The target is an addiction module toxin of the HicA family, with this sequence: MSPKLPVVSAREAVRVFERLGYEVVRQRGSHMRLLHPKDTARQPLTIPDHPTLKPGLLRKLIRDAQLDVEEFRRLLRA

The binder is a nanobody, which starts out as: EVQLQESGGGLVQAGGSLRLSCAASGRIDSDYWMGWFRQAPGKEREFVAEIDLGDDSTYYADSVKGRFTISRDNAKNTVYLQMNSLKPEDTAVYYCAAQGMDEPGYDYWGQGTQVTVSS

A model of the two together, with the target as the first chain:
Amino acid sequence: MSPKLPVVSAREAVRVFERLGYEVVRQRGSHMRLLHPKDTARQPLTIPDHPTLKPGLLRKLIRDAQLDVEEFRRLLRA
Amino acid sequence: EVQLQESGGGLVQAGGSLRLSCAASGRIDSDYWMGWFRQAPGKEREFVAEIDLGDDSTYYADSVKGRFTISRDNAKNTVYLQMNSLKPEDTAVYYCAAQGMDEPGYDYWGQGTQVTVSS
Repeated sequence: MSPKLPVVSAREAVRVFERLGYEVVRQRGSHMRLLHPKDTARQPLTIPDHPTLKPGLLRKLIRDAQLDVEEFRRLLRA
Repeated sequence: EVQLQESGGGLVQAGGSLRLSCAASGRIDSDYWMGWFRQAPGKEREFVAEIDLGDDSTYYADSVKGRFTISRDNAKNTVYLQMNSLKPEDTAVYYCAAQGMDEPGYDYWGQGTQVTVSS
């Protein structure tokens, strides 16, 4: 059974990625840019500051950050 | 659509310098990030540096801070990576990349230029 993708805000997603070591380095309008300065295999992320992220975008962010949905959910609850 | 062509790679001794260039064709404007990535054999491609074309803000991986400088020429669609104090661990294929503001990630990539740093 595949883990269920949670419904999250941009701010909740940013918090998860910050726990992973990402830093928000810039916001252009509603778009936040995140970089992981130490683990550079984790790609830069762009997260629109929306109250609910579209599922397709969230799946791509999780993949680009070298996570899977279960790890994302665990970090979301921490 | 954007096409990217890297140049300036080569063989250099440790402690030396190289400057990479990335020429972009097509429309690149202030709503883009441009950056450099690298990939050594057997390793995953890793982020090196990027520049926000909207305000020229720059960001670097910790491993290259103080040694590498990303810059651009406003009159040309060209981004540069000045690499100083090169180390053998910097040996890799270096890729230029571009991302539009409305895209979720880097979508445009060059073919790569080899940088080899010998001891």

The site runs across the target's strands, a loop and a helix. Three target arginines meet acidic binder residues: R26 pairs with D52 and D55, R28 with D31 and D52, and R33 with E50. The binder's framework covers the target's loop around T40 and P44, while CDR3 reaches L57 and K60 on the helix. Numbering is sequential along each chain and follows no antibody scheme. All the structures and binding changes we discuss come from computation, not experiment.

We begin with G105S in CDR3, where the glycine only grazes the target's K60. This substitution is expected to enhance affinity, and the variant becomes the running best. The serine hydrogen-bonds to the target's K60 and D64, and its neighbour P104 gains a backbone hydrogen bond to target T46. A small hydroxyl probably helps fasten the loop against the helix.

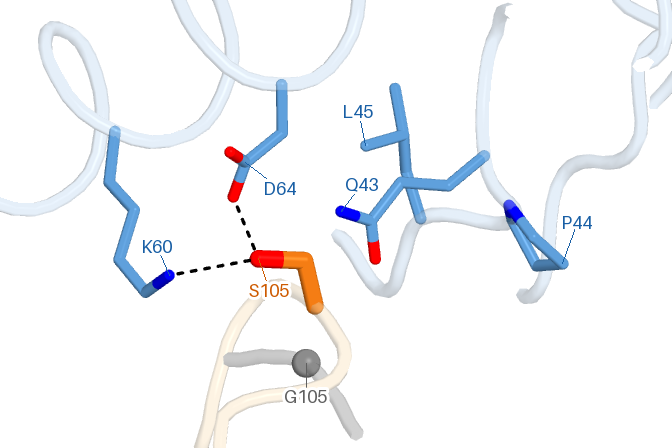
G105S is shown near target Q43, K60 and D64, with the old residue in gray, the new one in orange and the target's residues in blue. Here and below, any dashes link polar atoms that lie close in one sampled model; only those that persist from model to model count as bonds in the text.

Next, E103A trims a CDR3 glutamate that brushes the target's T46. Predicted affinity is essentially unchanged, so the running best stays. Alanine makes the same marginal contact, suggesting that the acid contributes little.

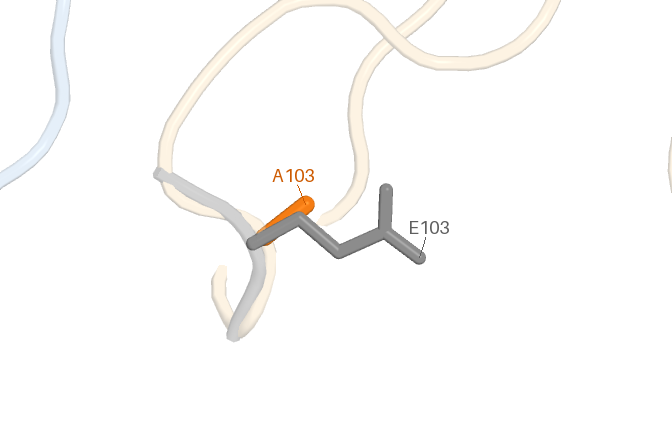
E103A is shown with no target residue near enough to draw.

Now take W33Q+Y59D+D102T+S105Y. The binder's W33 rests on target R33, Y59 covers V25 and L35, D102 skims H31, and S105 bonds to K60 and D64. The combination is predicted to destabilize the complex severely and is dropped. No reliable pose emerges, so we cannot read new contacts. Losing two aromatic surfaces and crowding the helix are both plausible causes.

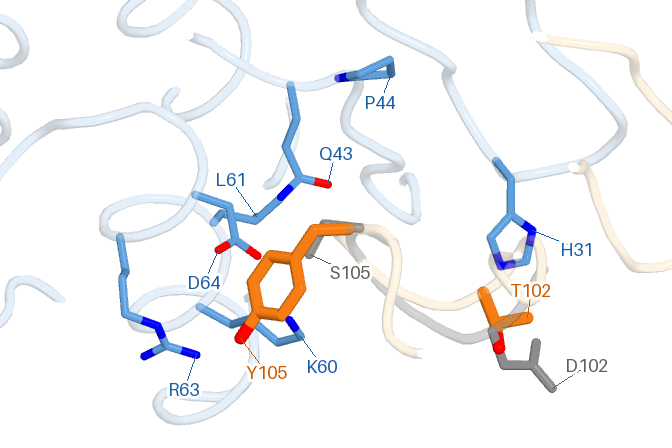
S105Y and D102T are laid onto the earlier design's pose, near target H31, K60 and D64.

W33Y+G54Y+E103A changes the tryptophan on target R33, a CDR2 glycine at the edge of target R28, and the glutamate near T46. Affinity is expected to be enhanced, and all three substitutions enter the running best. Y33 keeps the contact with R33, while Y54 now lies against R28. Aromatic rings suit arginine's flat charged group, and E103A alone was neutral, so the gain probably comes from one or both tyrosines.

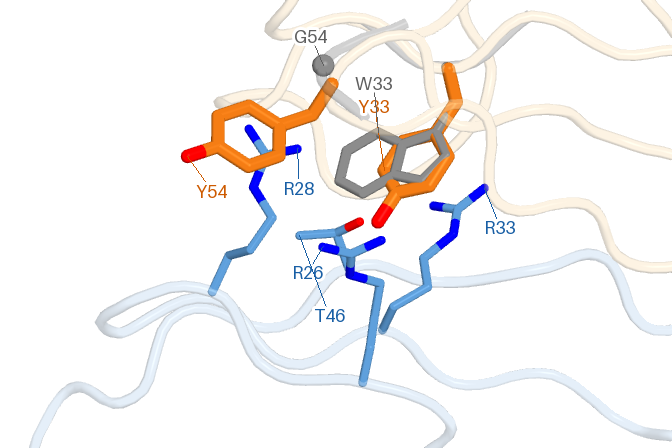
W33Y and G54Y appear with target R26, R28, R33 and T46.

In S30A+Y33F+P104F+S105T, the old S30 hardly reaches target R28, and Y33 sits on R33. P104 bonds to the target's T46 backbone and nestles against L57, K60 and L61, while S105 bonds to K60 and D64. The expected result is sharply reduced affinity, and the variant is discarded. F33 and T105 keep the main contacts and A30 stays marginal, but F104 trades K60 and L61 for H31 and P48. The large ring may displace CDR3, though its effect is not isolated.

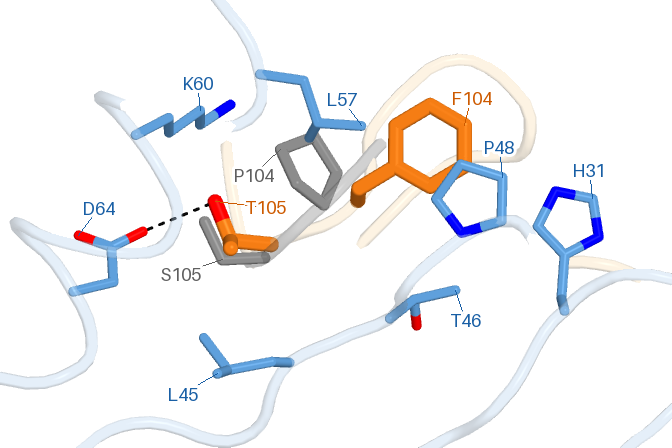
P104F and S105T are drawn among target H31, T46, P48, L57, K60 and D64.

M101V shortens a CDR3 methionine that leans on the target's H31. The complex is predicted to be about as stable as before, and the running best is retained. Valine only brushes target R28, H31 and T46, while the binder's D62 gains contacts with P37 and K38. The methionine's packing seems dispensable, or else compensated.

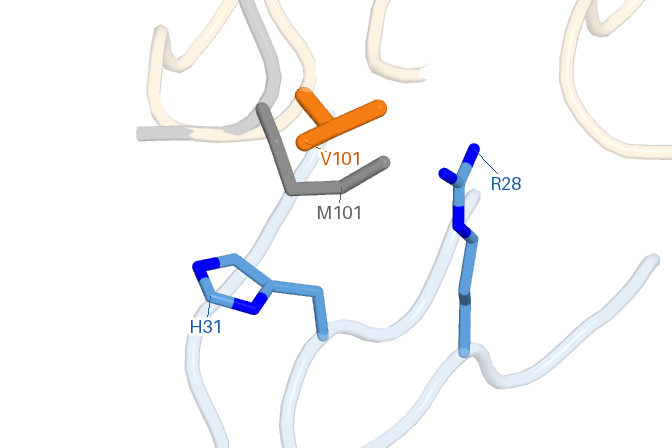
M101V is shown beside target R28 and H31.

Y54F removes the hydroxyl from the tyrosine lying against target R28. This leaves expected affinity about level, and tyrosine stays. Phenylalanine packs against the same arginine, so the ring appears to matter more than its hydroxyl.

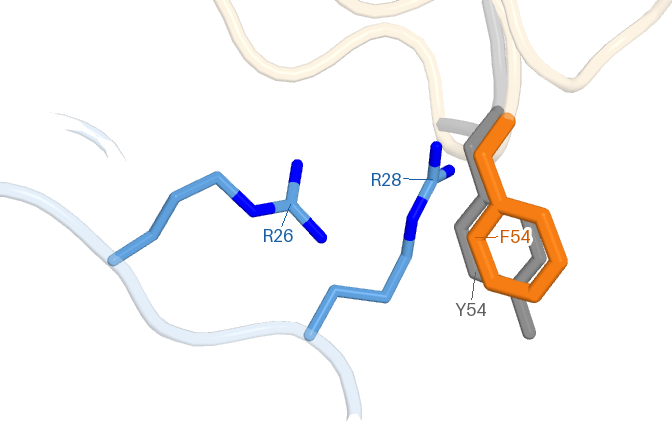
Y54F is shown beside target R26 and R28.

P104L replaces the proline that bonds to the target's T46 backbone and fits against L57, K60 and L61. It is predicted to destabilize the complex, so proline remains. Leucine touches T46 but loses the backbone bond and the helix packing, and the binder's S105 loses its bond to D64. Proline's compact, rigid ring probably both fits this spot and shapes the loop.

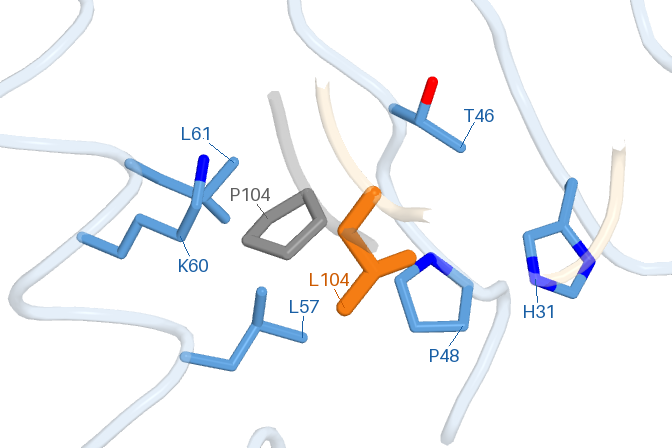
P104L is surrounded by target H31, T46, P48, L57, K60 and L61.

D55M+Y59M+P104W alters that same proline, along with an aspartate paired with target R26 and the tyrosine over target V25 and L35. Together they are expected to reduce affinity greatly, and none is kept. M55 loses the salt bridge, whereas M59 retains both hydrophobic partners. W104, like phenylalanine earlier, keeps the backbone bond but leaves K60 and L61 for H31 and P48. The lost charge and the added bulk may both contribute.

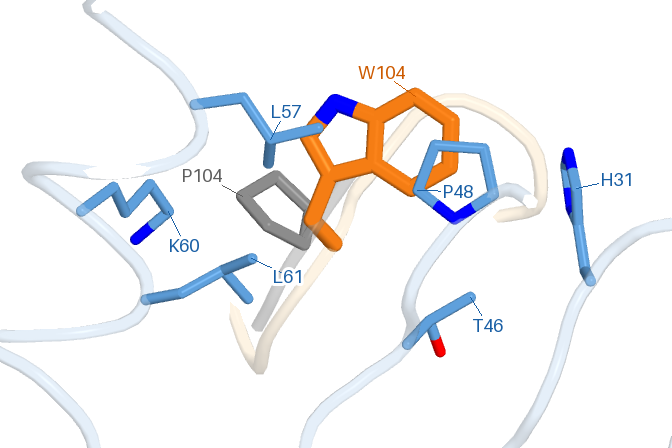
P104W is drawn with target H31, T46, P48, L57, K60 and L61.

Consider Y33D+D52S+Y59V. In the running best, Y33 rests on target R33, D52 pairs with R26 and R28, and Y59 covers V25 and L35. The prediction is a strongly destabilized complex, and the variant is set aside. D33 forms salt bridges to R26 and R33, and V59 keeps the tyrosine's partners. However, S52 gives up both salt bridges, and the binder's D55 and S57 lose their hold on R26. New charge pairs apparently cannot make up for the original network and rings.

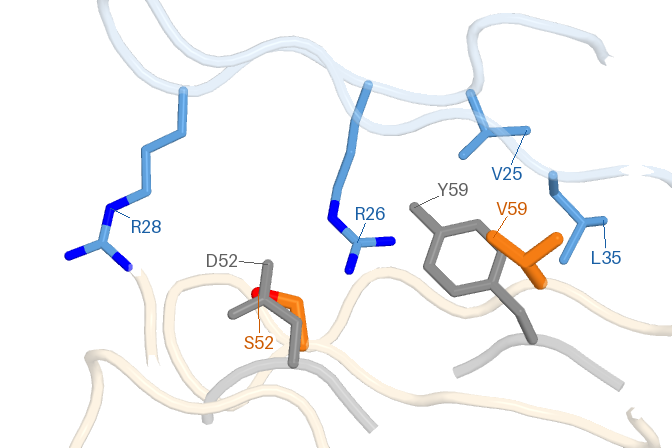
Y59V and D52S appear with target V25, R26, R28 and L35.

D52T+A103P+P104L changes the aspartate bridging target R26 and R28, the alanine near T46, and the proline against the helix. A large reduction in affinity is expected, leaving the running best in place. The variant cannot be positioned with confidence, so its contacts are unknown. P104L was already unfavorable alone, and removing the acid or moving the proline may add to the cost.

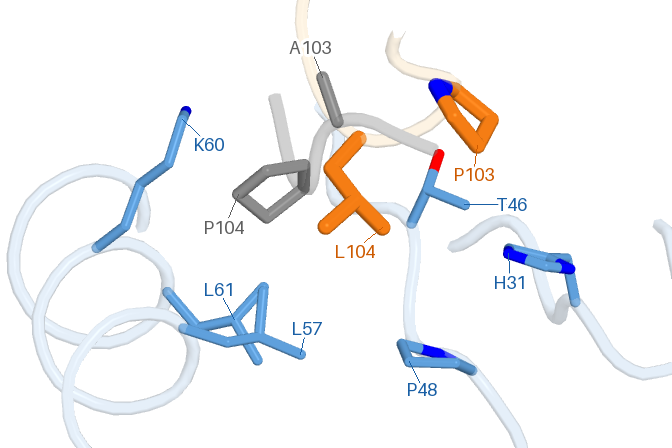
P104L and A103P are shown near target T46, L57, K60 and L61.

With S57V+G100E+M101V+D107G, we alter a serine that hydrogen-bonds to target R26, the methionine on target H31, and two CDR3 residues with no lasting target contact. This set is predicted to stabilize the complex and becomes the running best. V57 only grazes R26, V101 now lies against R28, and E100 and G107 still lack steady partners. Elsewhere, the binder's F47 gains packing with T40 and Y59 with R26. The contacts do not clearly explain the gain, and M101V alone was neutral.

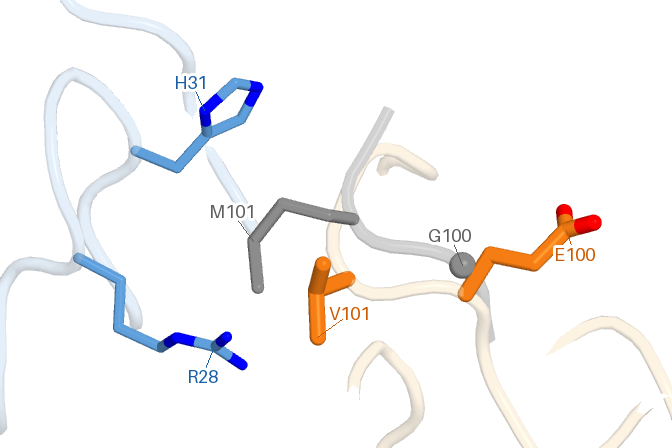
M101V and G100E are drawn with target R28 and H31.

Q99I+V101L+Y106W lies wholly in CDR3. Q99 hydrogen-bonds to target R33 and T46, V101 touches R28, and Y106 rests on P44 and makes a backbone hydrogen bond with Q43. The variant is expected to reduce affinity steeply and is not carried forward. I99 loses both bonds, L101 moves to H31, and W106 merely skims Q43. The bonds from binder P104 to T46 and S105 to K60 also disappear, suggesting that the loop loses several polar anchors together.

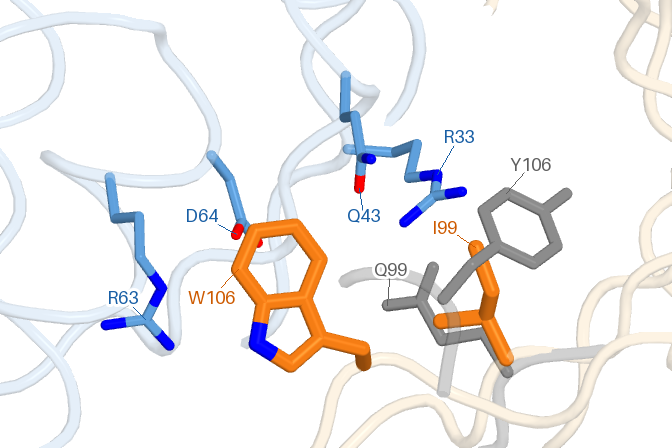
Y106W and Q99I are shown near target R33, Q43, R63 and D64, with the old binder laid onto the new pose.

D31V+Y33F+A103E changes an aspartate paired with target R28, the tyrosine on R33, and the alanine near T46. Predicted stability hardly moves, and the running best holds. V31 loses steady contact, F33 still covers R33, and E103 stays peripheral. The D31 salt bridge seems expendable here, perhaps because the binder's D52 and Y54 still engage R28.

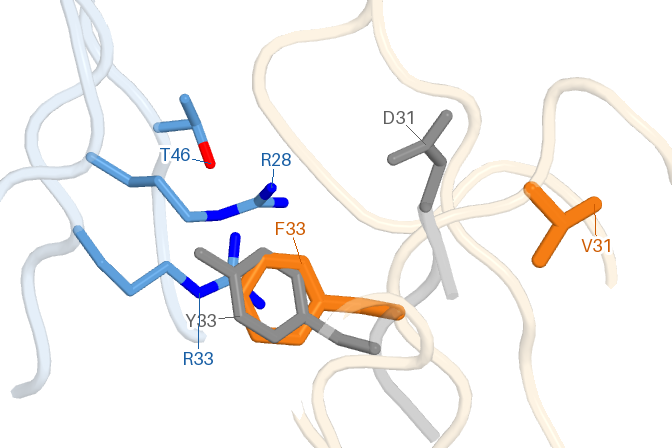
Y33F and D31V appear with target R28, R33 and T46.

V101L, on its own, enlarges the valine that contacts target R28. No appreciable change in affinity is expected, and valine stays. Leucine makes the same contact. This tolerance suggests that the earlier loss with Q99I+V101L+Y106W stems from position 99, position 106 or both.

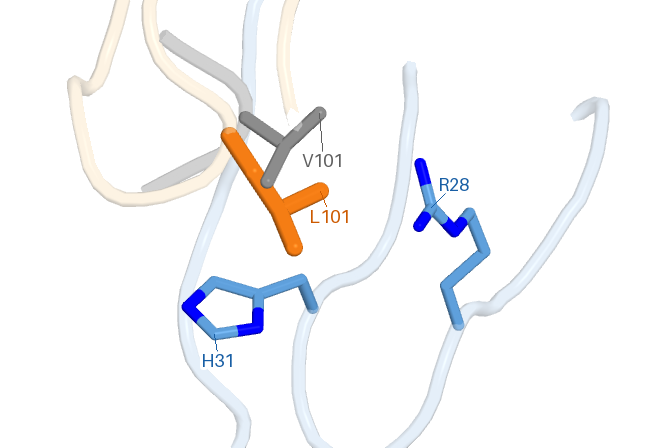
V101L is shown beside target R28 and H31.

Y54S+V57I+Y59T lies in CDR2, where Y54 rests on target R28, V57 brushes R26, and Y59 spans V25, R26 and L35. It is predicted to destabilize the complex and is dropped. S54 hydrogen-bonds to R28 and I57 packs against R26, but T59 reaches only L35. Small polar side chains probably cannot replace the broad surfaces of the two rings.

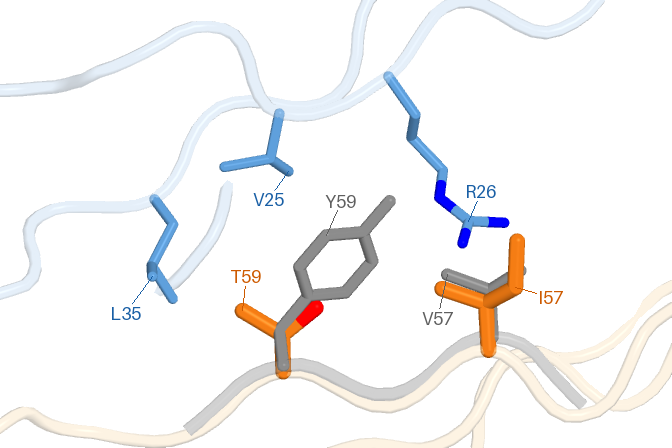
Y59T and V57I are drawn with target V25, R26 and L35.

The overall best therefore carries W33Y+G54Y+S57V+G100E+M101V+E103A+G105S+D107G, which together are expected to enhance affinity greatly over the start. Its sequence is: EVQLQESGGGLVQAGGSLRLSCAASGRIDSDYYMGWFRQAPGKEREFVAEIDLYDDVTYYADSVKGRFTISRDNAKNTVYLQMNSLKPEDTAVYYCAAQEVDAPSYGYWGQGTQVTVSS

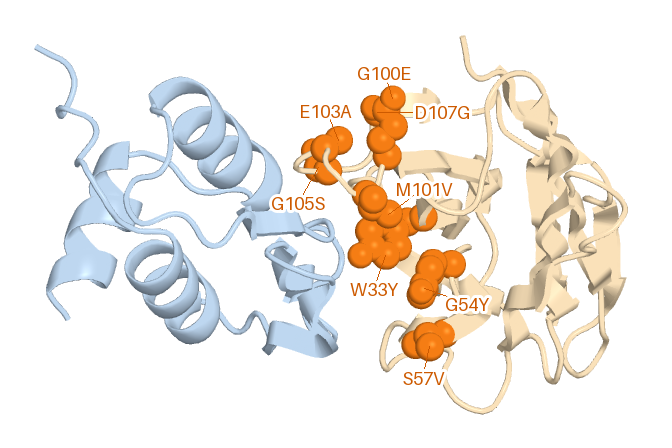
The whole final complex shows the target in pale blue, the binder in pale orange, and side chains that differ from the start as orange spheres.

So what does this target want? The predictions favor meeting its arginines with both acids and rings: binder E50, D52 and D55 for salt bridges, and tyrosine or phenylalanine at 33 and 54 for packing. They also favor Y59 over the target's V25 and L35, though much of this evidence comes from combined substitutions. The framework's F37, E46, F47, A61 and D62 hold the target's loop in the model, but remain untested.

In CDR3, the clearest predicted preferences are proline at 104 and a small hydrogen-bonding serine at 105, with Q99 and Y106 best left in place. Positions 31 and 103 appear tolerant, and 101 accepts several hydrophobic side chains. The predictions favor avoiding bulky residues at 104, loss of the CDR2 acids, and the exchange of interface rings for small polar side chains.